Client: My target is a bacterial aldoketomutase. The site spans a helix and neighbouring strands, mixing greasy side chains with charges and amides. How does a minibinder cover the former while satisfying the latter?

The target sequence: MSMKAKRLLHTRLRISNLEESIKFFTQVLGMNVVRQTKSPRGSVLTFLRIAGSEEEIELCYYPESGKVDVPPDLIHLAFEVDNLEQFGIHSSKLGYPFSDGPTITSSGTKFAFIDGPDGYEIELIERKENDSI

The starting binder: GKALEELTDEEFWIRLAELFIEANEKGIDVEEMNKKIVFKLTGDENANIYNMDPEQRKKAYAEMKAYVEKQQQ

Consultant: It starts with its first helix against target E19, I22, K23 and Q36, its E31 paired with target R49, and its loop residue Y50 on target I22, T26 and V33. All structures and binding outcomes here are computed estimates, never measured. Each mutant is compared with the template, the best binder so far.

Client: Is binding gained or reduced with L16->Y and V30->T?

Consultant: Greatly reduced, by prediction. L16 grazes target Q36, and V30 grazes target V34 and R35. The mutant has no reliable pose, so neither added bulk nor added polarity can be singled out.

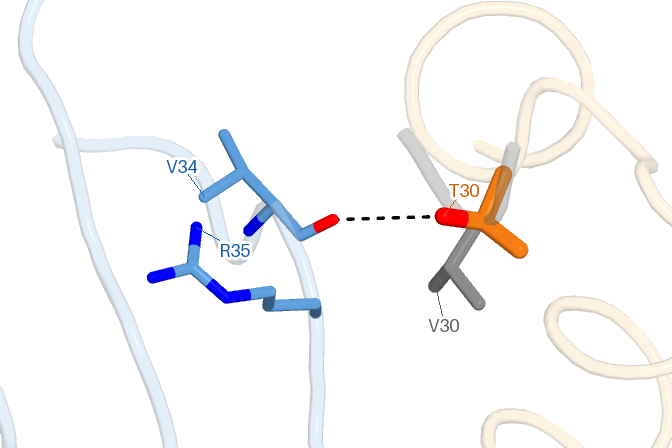
V30->T beside target V34 and R35, with the old side chain gray, the new orange and target residues blue. In every panel, a dashed line is a polar contact in that particular model; some don't hold up in repeat predictions, and the text doesn't count them.

Client: Do A17->Y and E31->P improve recognition?

Consultant: No, predicted recognition worsens sharply, leaving no dependable pose. Tyrosine may crowd the space by target L18, Q36 and V44, while proline cannot keep the salt bridge to target R49 and may distort the second helix.

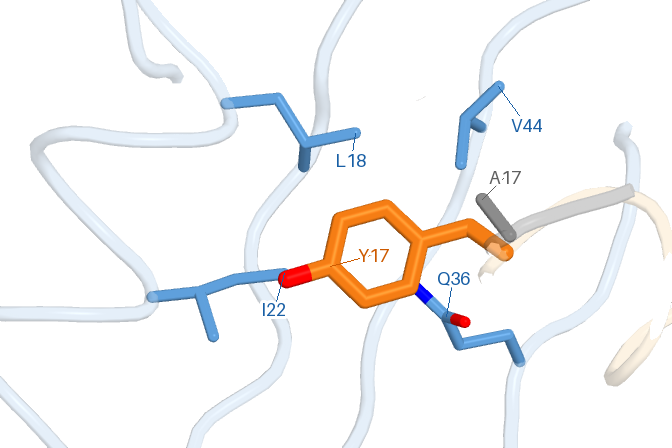
A17->Y overlaid on the template's pose, near target L18, Q36 and V44.

Client: Are W13->I and N51->A deleterious?

Consultant: No, they are predicted to be advantageous, and both enter the template. Tryptophan lies against target E19, I22 and K23, isoleucine only against E19; position 51 still skims target Q27. These contacts don't explain the gain.

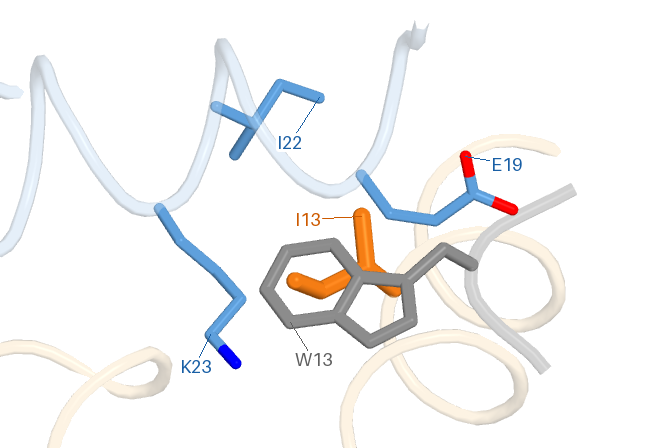
W13->I beside target E19, I22 and K23.

Client: Suppose I introduce L16->M and N24->I. What happens?

Consultant: Predicted binding decreases steeply, and no credible pose remains. L16 and N24 lightly touch target Q36, N24 also reaching R35 and T37. Isoleucine may suit that polar patch poorly.

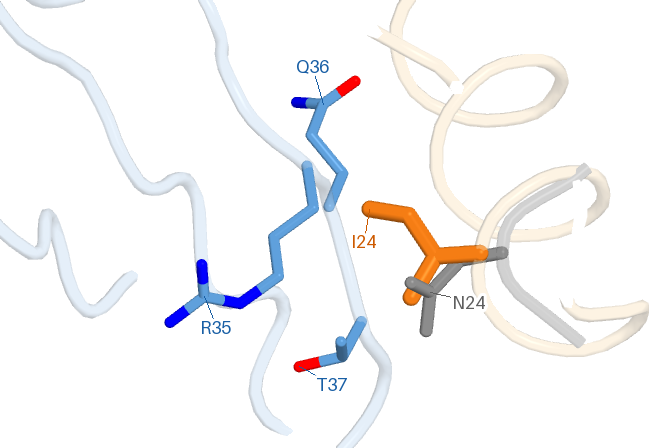
N24->I overlaid on the template's pose, near target R35, Q36 and T37.

Client: Is binding gained or reduced with A17->S and R57->A?

Consultant: Gained, in the model, so both are kept. Alanine only brushes target Q36, whereas serine hydrogen-bonds to it with little added bulk. That is the likelier cause, since position 57 makes no lasting target contact either way.

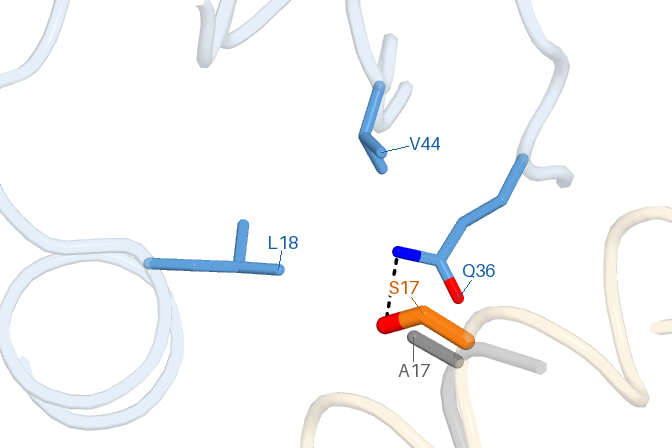
A17->S beside target L18, Q36 and V44.

Client: Do A3->E and V30->A improve recognition?

Consultant: No, computed recognition is much worse, with no trustworthy pose. A3 has no stable target contact, so suspicion falls on removing valine's methyl groups beside target V34 and R35.

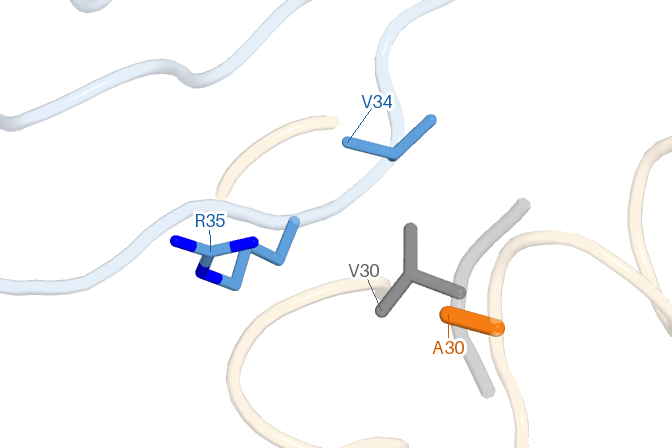
V30->A beside target V34 and R35.

Client: Are F20->Q and N48->H deleterious?

Consultant: Yes, strongly, by prediction. Glutamine still rests on target Q36, and histidine grazes target N32 as well as T26. Binder Y50 gains a hydrogen bond to Q36, but binder E31 loses its bonds to target N32 and the V34 backbone, perhaps loosening the second helix's hold.

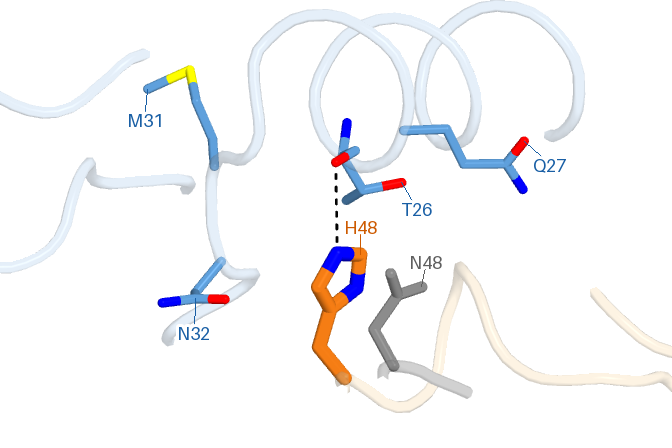
N48->H near target T26, M31 and N32.

Client: What if I introduce S17->A and N24->A?

Consultant: Modelled binding decreases sharply. Position 17 gives up its hydrogen bond to target Q36, and position 24 withdraws from target R35 and T37. Binder E31 also loses its bond to target N32. The serine hydroxyl looks useful, though it isn't isolated here.

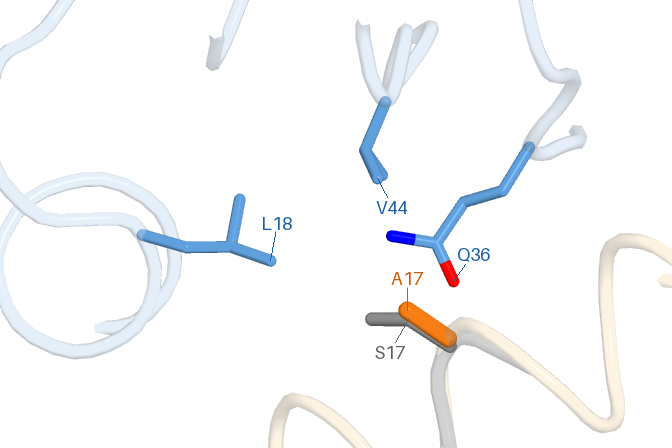
S17->A beside target L18, Q36 and V44.

Client: Is binding gained or reduced with I21->A and N24->E?

Consultant: Heavily reduced in the prediction, which finds no convincing pose. I21 covers target Q36, T37 and K38, a stretch probably too long for alanine. The new charge at 24 may also contribute.

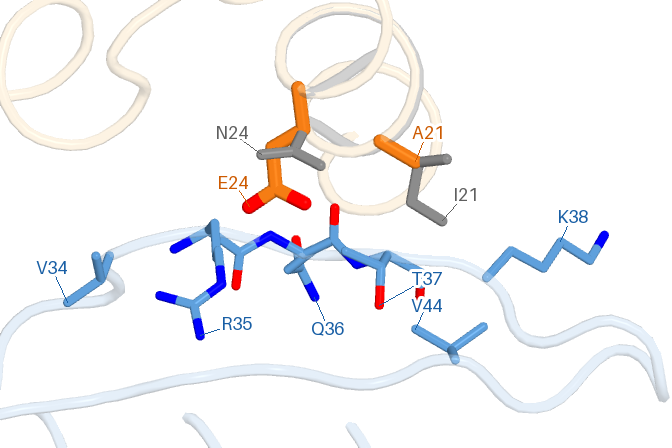
I21->A and N24->E overlaid on the template's pose, along target R35 to K38.

Client: Do S17->Q and E31->F improve recognition?

Consultant: No, predicted recognition falls far. Glutamine presses on target Q36 and V44 without serine's hydrogen bond. Phenylalanine touches target N32 but forfeits E31's salt bridge to R49 and its bonds to N32 and the V34 backbone. Packing seems a poor substitute for these polar links.

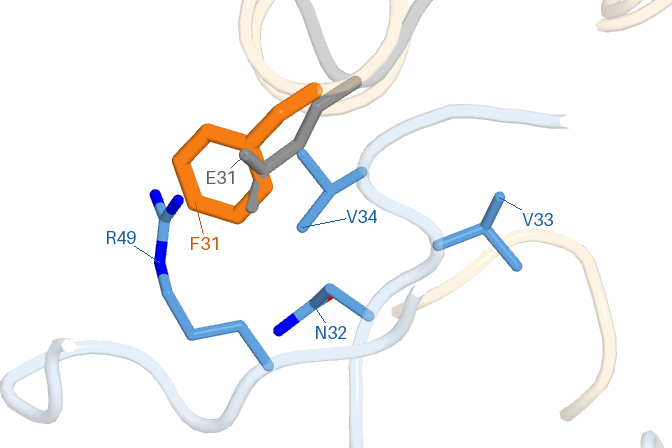
E31->F beside target N32, V34 and R49.

Client: Are I21->K and Y50->K deleterious?

Consultant: Yes, severely so in the model, with no reliable pose. Both put charges in place of packing side chains: I21 along target Q36 to K38, and Y50 on target I22, T26 and V33, where burying lysine would probably be costly.

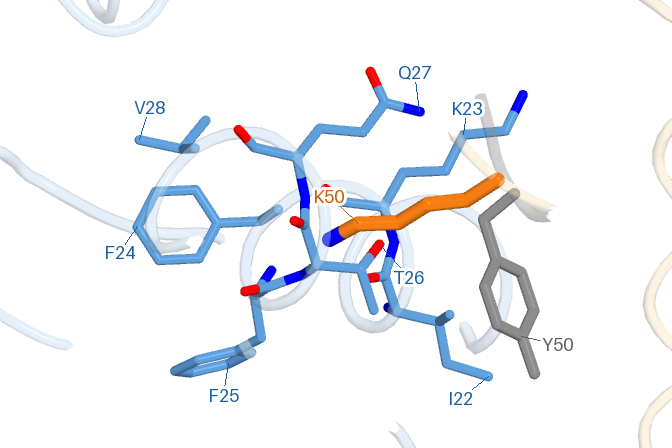
Y50->K overlaid on the template's pose, near target I22, T26 and Q27.

Client: Say I introduce N24->I and Y50->F. What follows?

Consultant: Predicted binding decreases greatly, and the pose becomes uncertain. Phenylalanine keeps the ring that covers target I22, T26 and V33. Since N24->I also appears in an earlier mutant without a clear pose, I can't conclude that tyrosine's hydroxyl is needed.

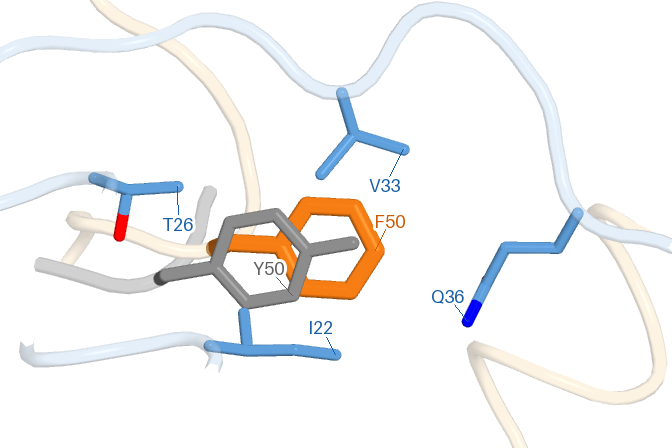
Y50->F overlaid on the template's pose, near target I22, T26 and V33.

Client: Is binding gained or reduced with D9->E and N34->S?

Consultant: Gained, by prediction, and both join the template. D9 pairs with target K23 but sits near the like charge of target E19. The longer glutamate keeps the salt bridge, avoids E19, lies against K23 and hydrogen-bonds to target Q27. Binder E10 now pairs with K23 too. Binder position 34 makes no persistent target contact, so glutamate's reach is the likelier explanation.

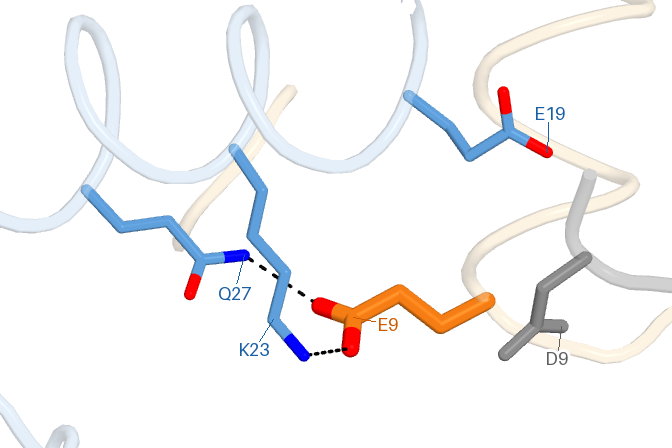
D9->E among target E19, K23 and Q27.

Client: Do E9->S and D53->P improve recognition?

Consultant: No, modelled recognition worsens. Serine hydrogen-bonds to target E19 and K23, but the bond to target Q27 goes, as do the K23 salt bridges from binder E9 and E10. Position 53 has no stable target contact, though proline could alter its loop.

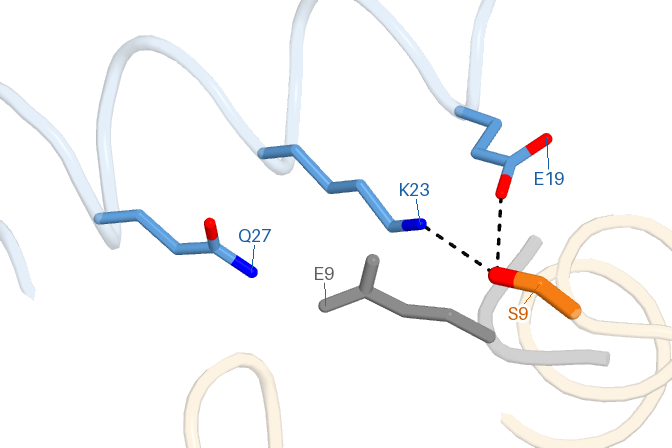
E9->S among target E19, K23 and Q27.

Client: Are S17->R and I21->V deleterious?

Consultant: Yes, very, according to the prediction. The binder shifts: arginine trades serine's bond with target Q36 for a salt bridge to target E19, and position 21 moves from target Q36 and T37 to V33 and V34. Binder E9 loses target K23, so the new ion pair apparently fails to repay the displacement.

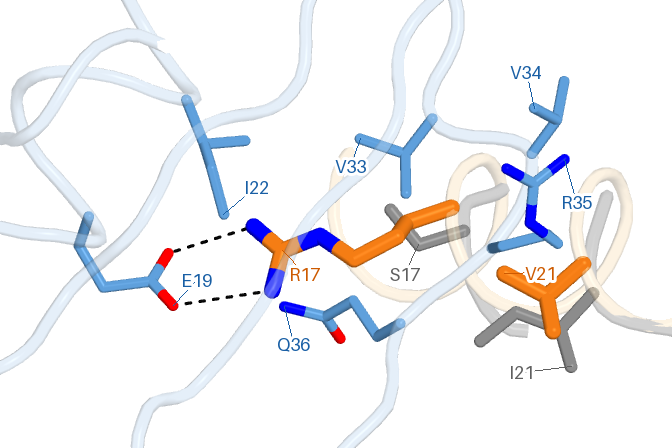
S17->R and I21->V near target E19, V33 and Q36, with the old binder overlaid on the new pose.

Client: What happens if I introduce E9->S and I14->M?

Consultant: Predicted binding stays roughly put, and the template stands. Serine bonds to target E19, and both salt bridges to target K23 vanish again. Position 14 swaps E19 for target Y61, while binder I13 gains target L18. New packing may compensate, or proline may account for the earlier E9->S mutant's decline.

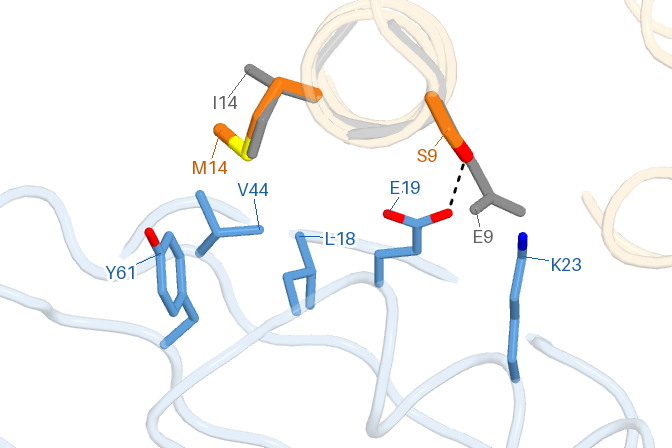
E9->S and I14->M near target E19, K23 and Y61, with the old binder overlaid on the new pose.

Client: Is binding gained or reduced with I13->Y and S17->L?

Consultant: Much reduced, as computed. Tyrosine keeps target E19 and K23 but loses I22, which I13 reaches in this template. Leucine meets target Q36 and V44 but cannot hydrogen-bond. Both positions may prefer less bulk.

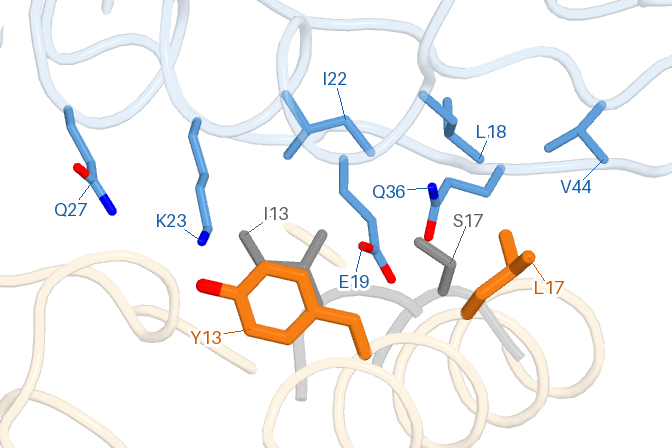
I13->Y and S17->L near target E19, I22, K23 and Q36.

Client: Do V30->I and A51->D improve recognition?

Consultant: No, predicted recognition worsens. Isoleucine adds target R35 to valine's contact with V34, and aspartate sits closer against target Q27. However, binder E9 loses its Q27 bond, binder E10 loses its K23 salt bridge, and both approach target E19, where repulsion may outweigh the extra packing.

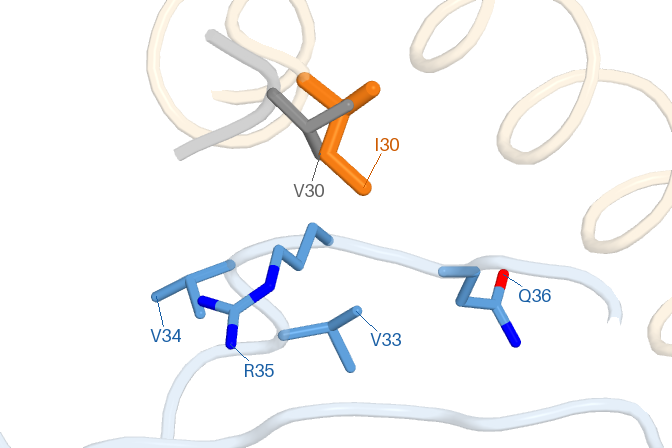
V30->I beside target V34 and R35.

Client: Are K2->E and N24->A deleterious?

Consultant: Yes, by prediction. Position 2 has no regular target contact, and position 24 loses only a light touch on target R35, so the contacts explain little. The drop is smaller than when N24->A accompanies S17->A, which supports a role for serine, although the templates differ.

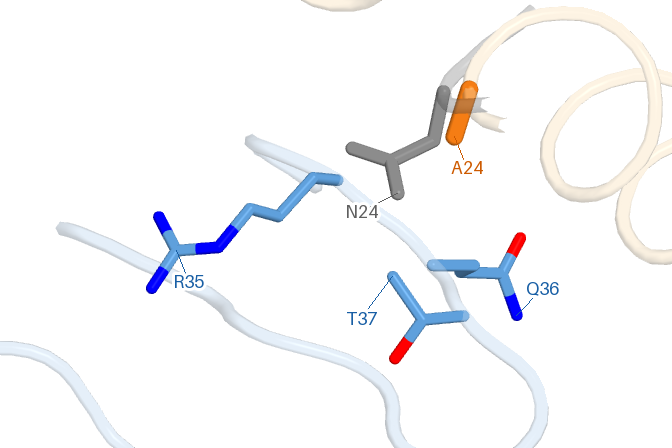
N24->A beside target R35, Q36 and T37.

Client: Which design comes out best?

Consultant: The one carrying D9->E, W13->I, A17->S, N34->S, N51->A and R57->A. Its predicted binding is far better than the starting binder's, with a confidently modelled interface.

Its sequence: GKALEELTEEEFIIRLSELFIEANEKGIDVEEMSKKIVFKLTGDENANIYAMDPEQAKKAYAEMKAYVEKQQQ

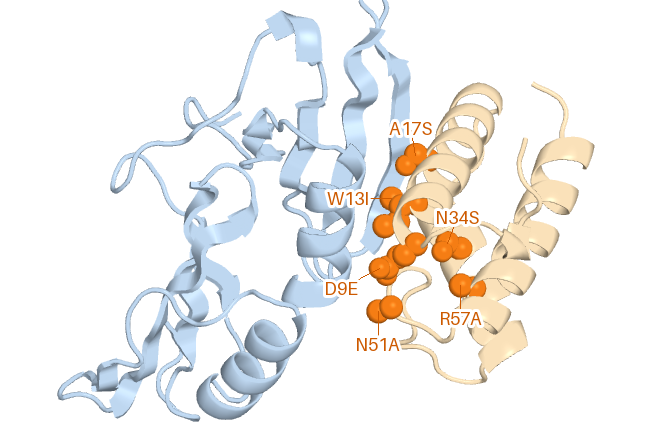
The whole final complex, target pale blue and binder pale orange, with side chains that differ from the start as orange spheres.

Client: So what does this target want?

Consultant: On the target's helix, the predictions favor binder glutamates at 9 and 10 that reach K23 without crowding E19's charge, though serine at 9 is tolerated alongside methionine at 14. They favor isoleucine at 13 over large rings, and binder Y50 covering target I22, T26 and V33.

Along the target's strand, they favor a small hydrogen-bonding serine at 17, with binder F20 and I21 packed around target Q36 and binder N24 retained. Binder V30 rests on target V34, while binder E31 bonds to that backbone and pairs with target R49.

They disfavor bulk at 17, shrinking 21 or 30, lysine at 21 or 50, and losing the acid at 31. Because the edits come in pairs, each single-position preference remains an inference.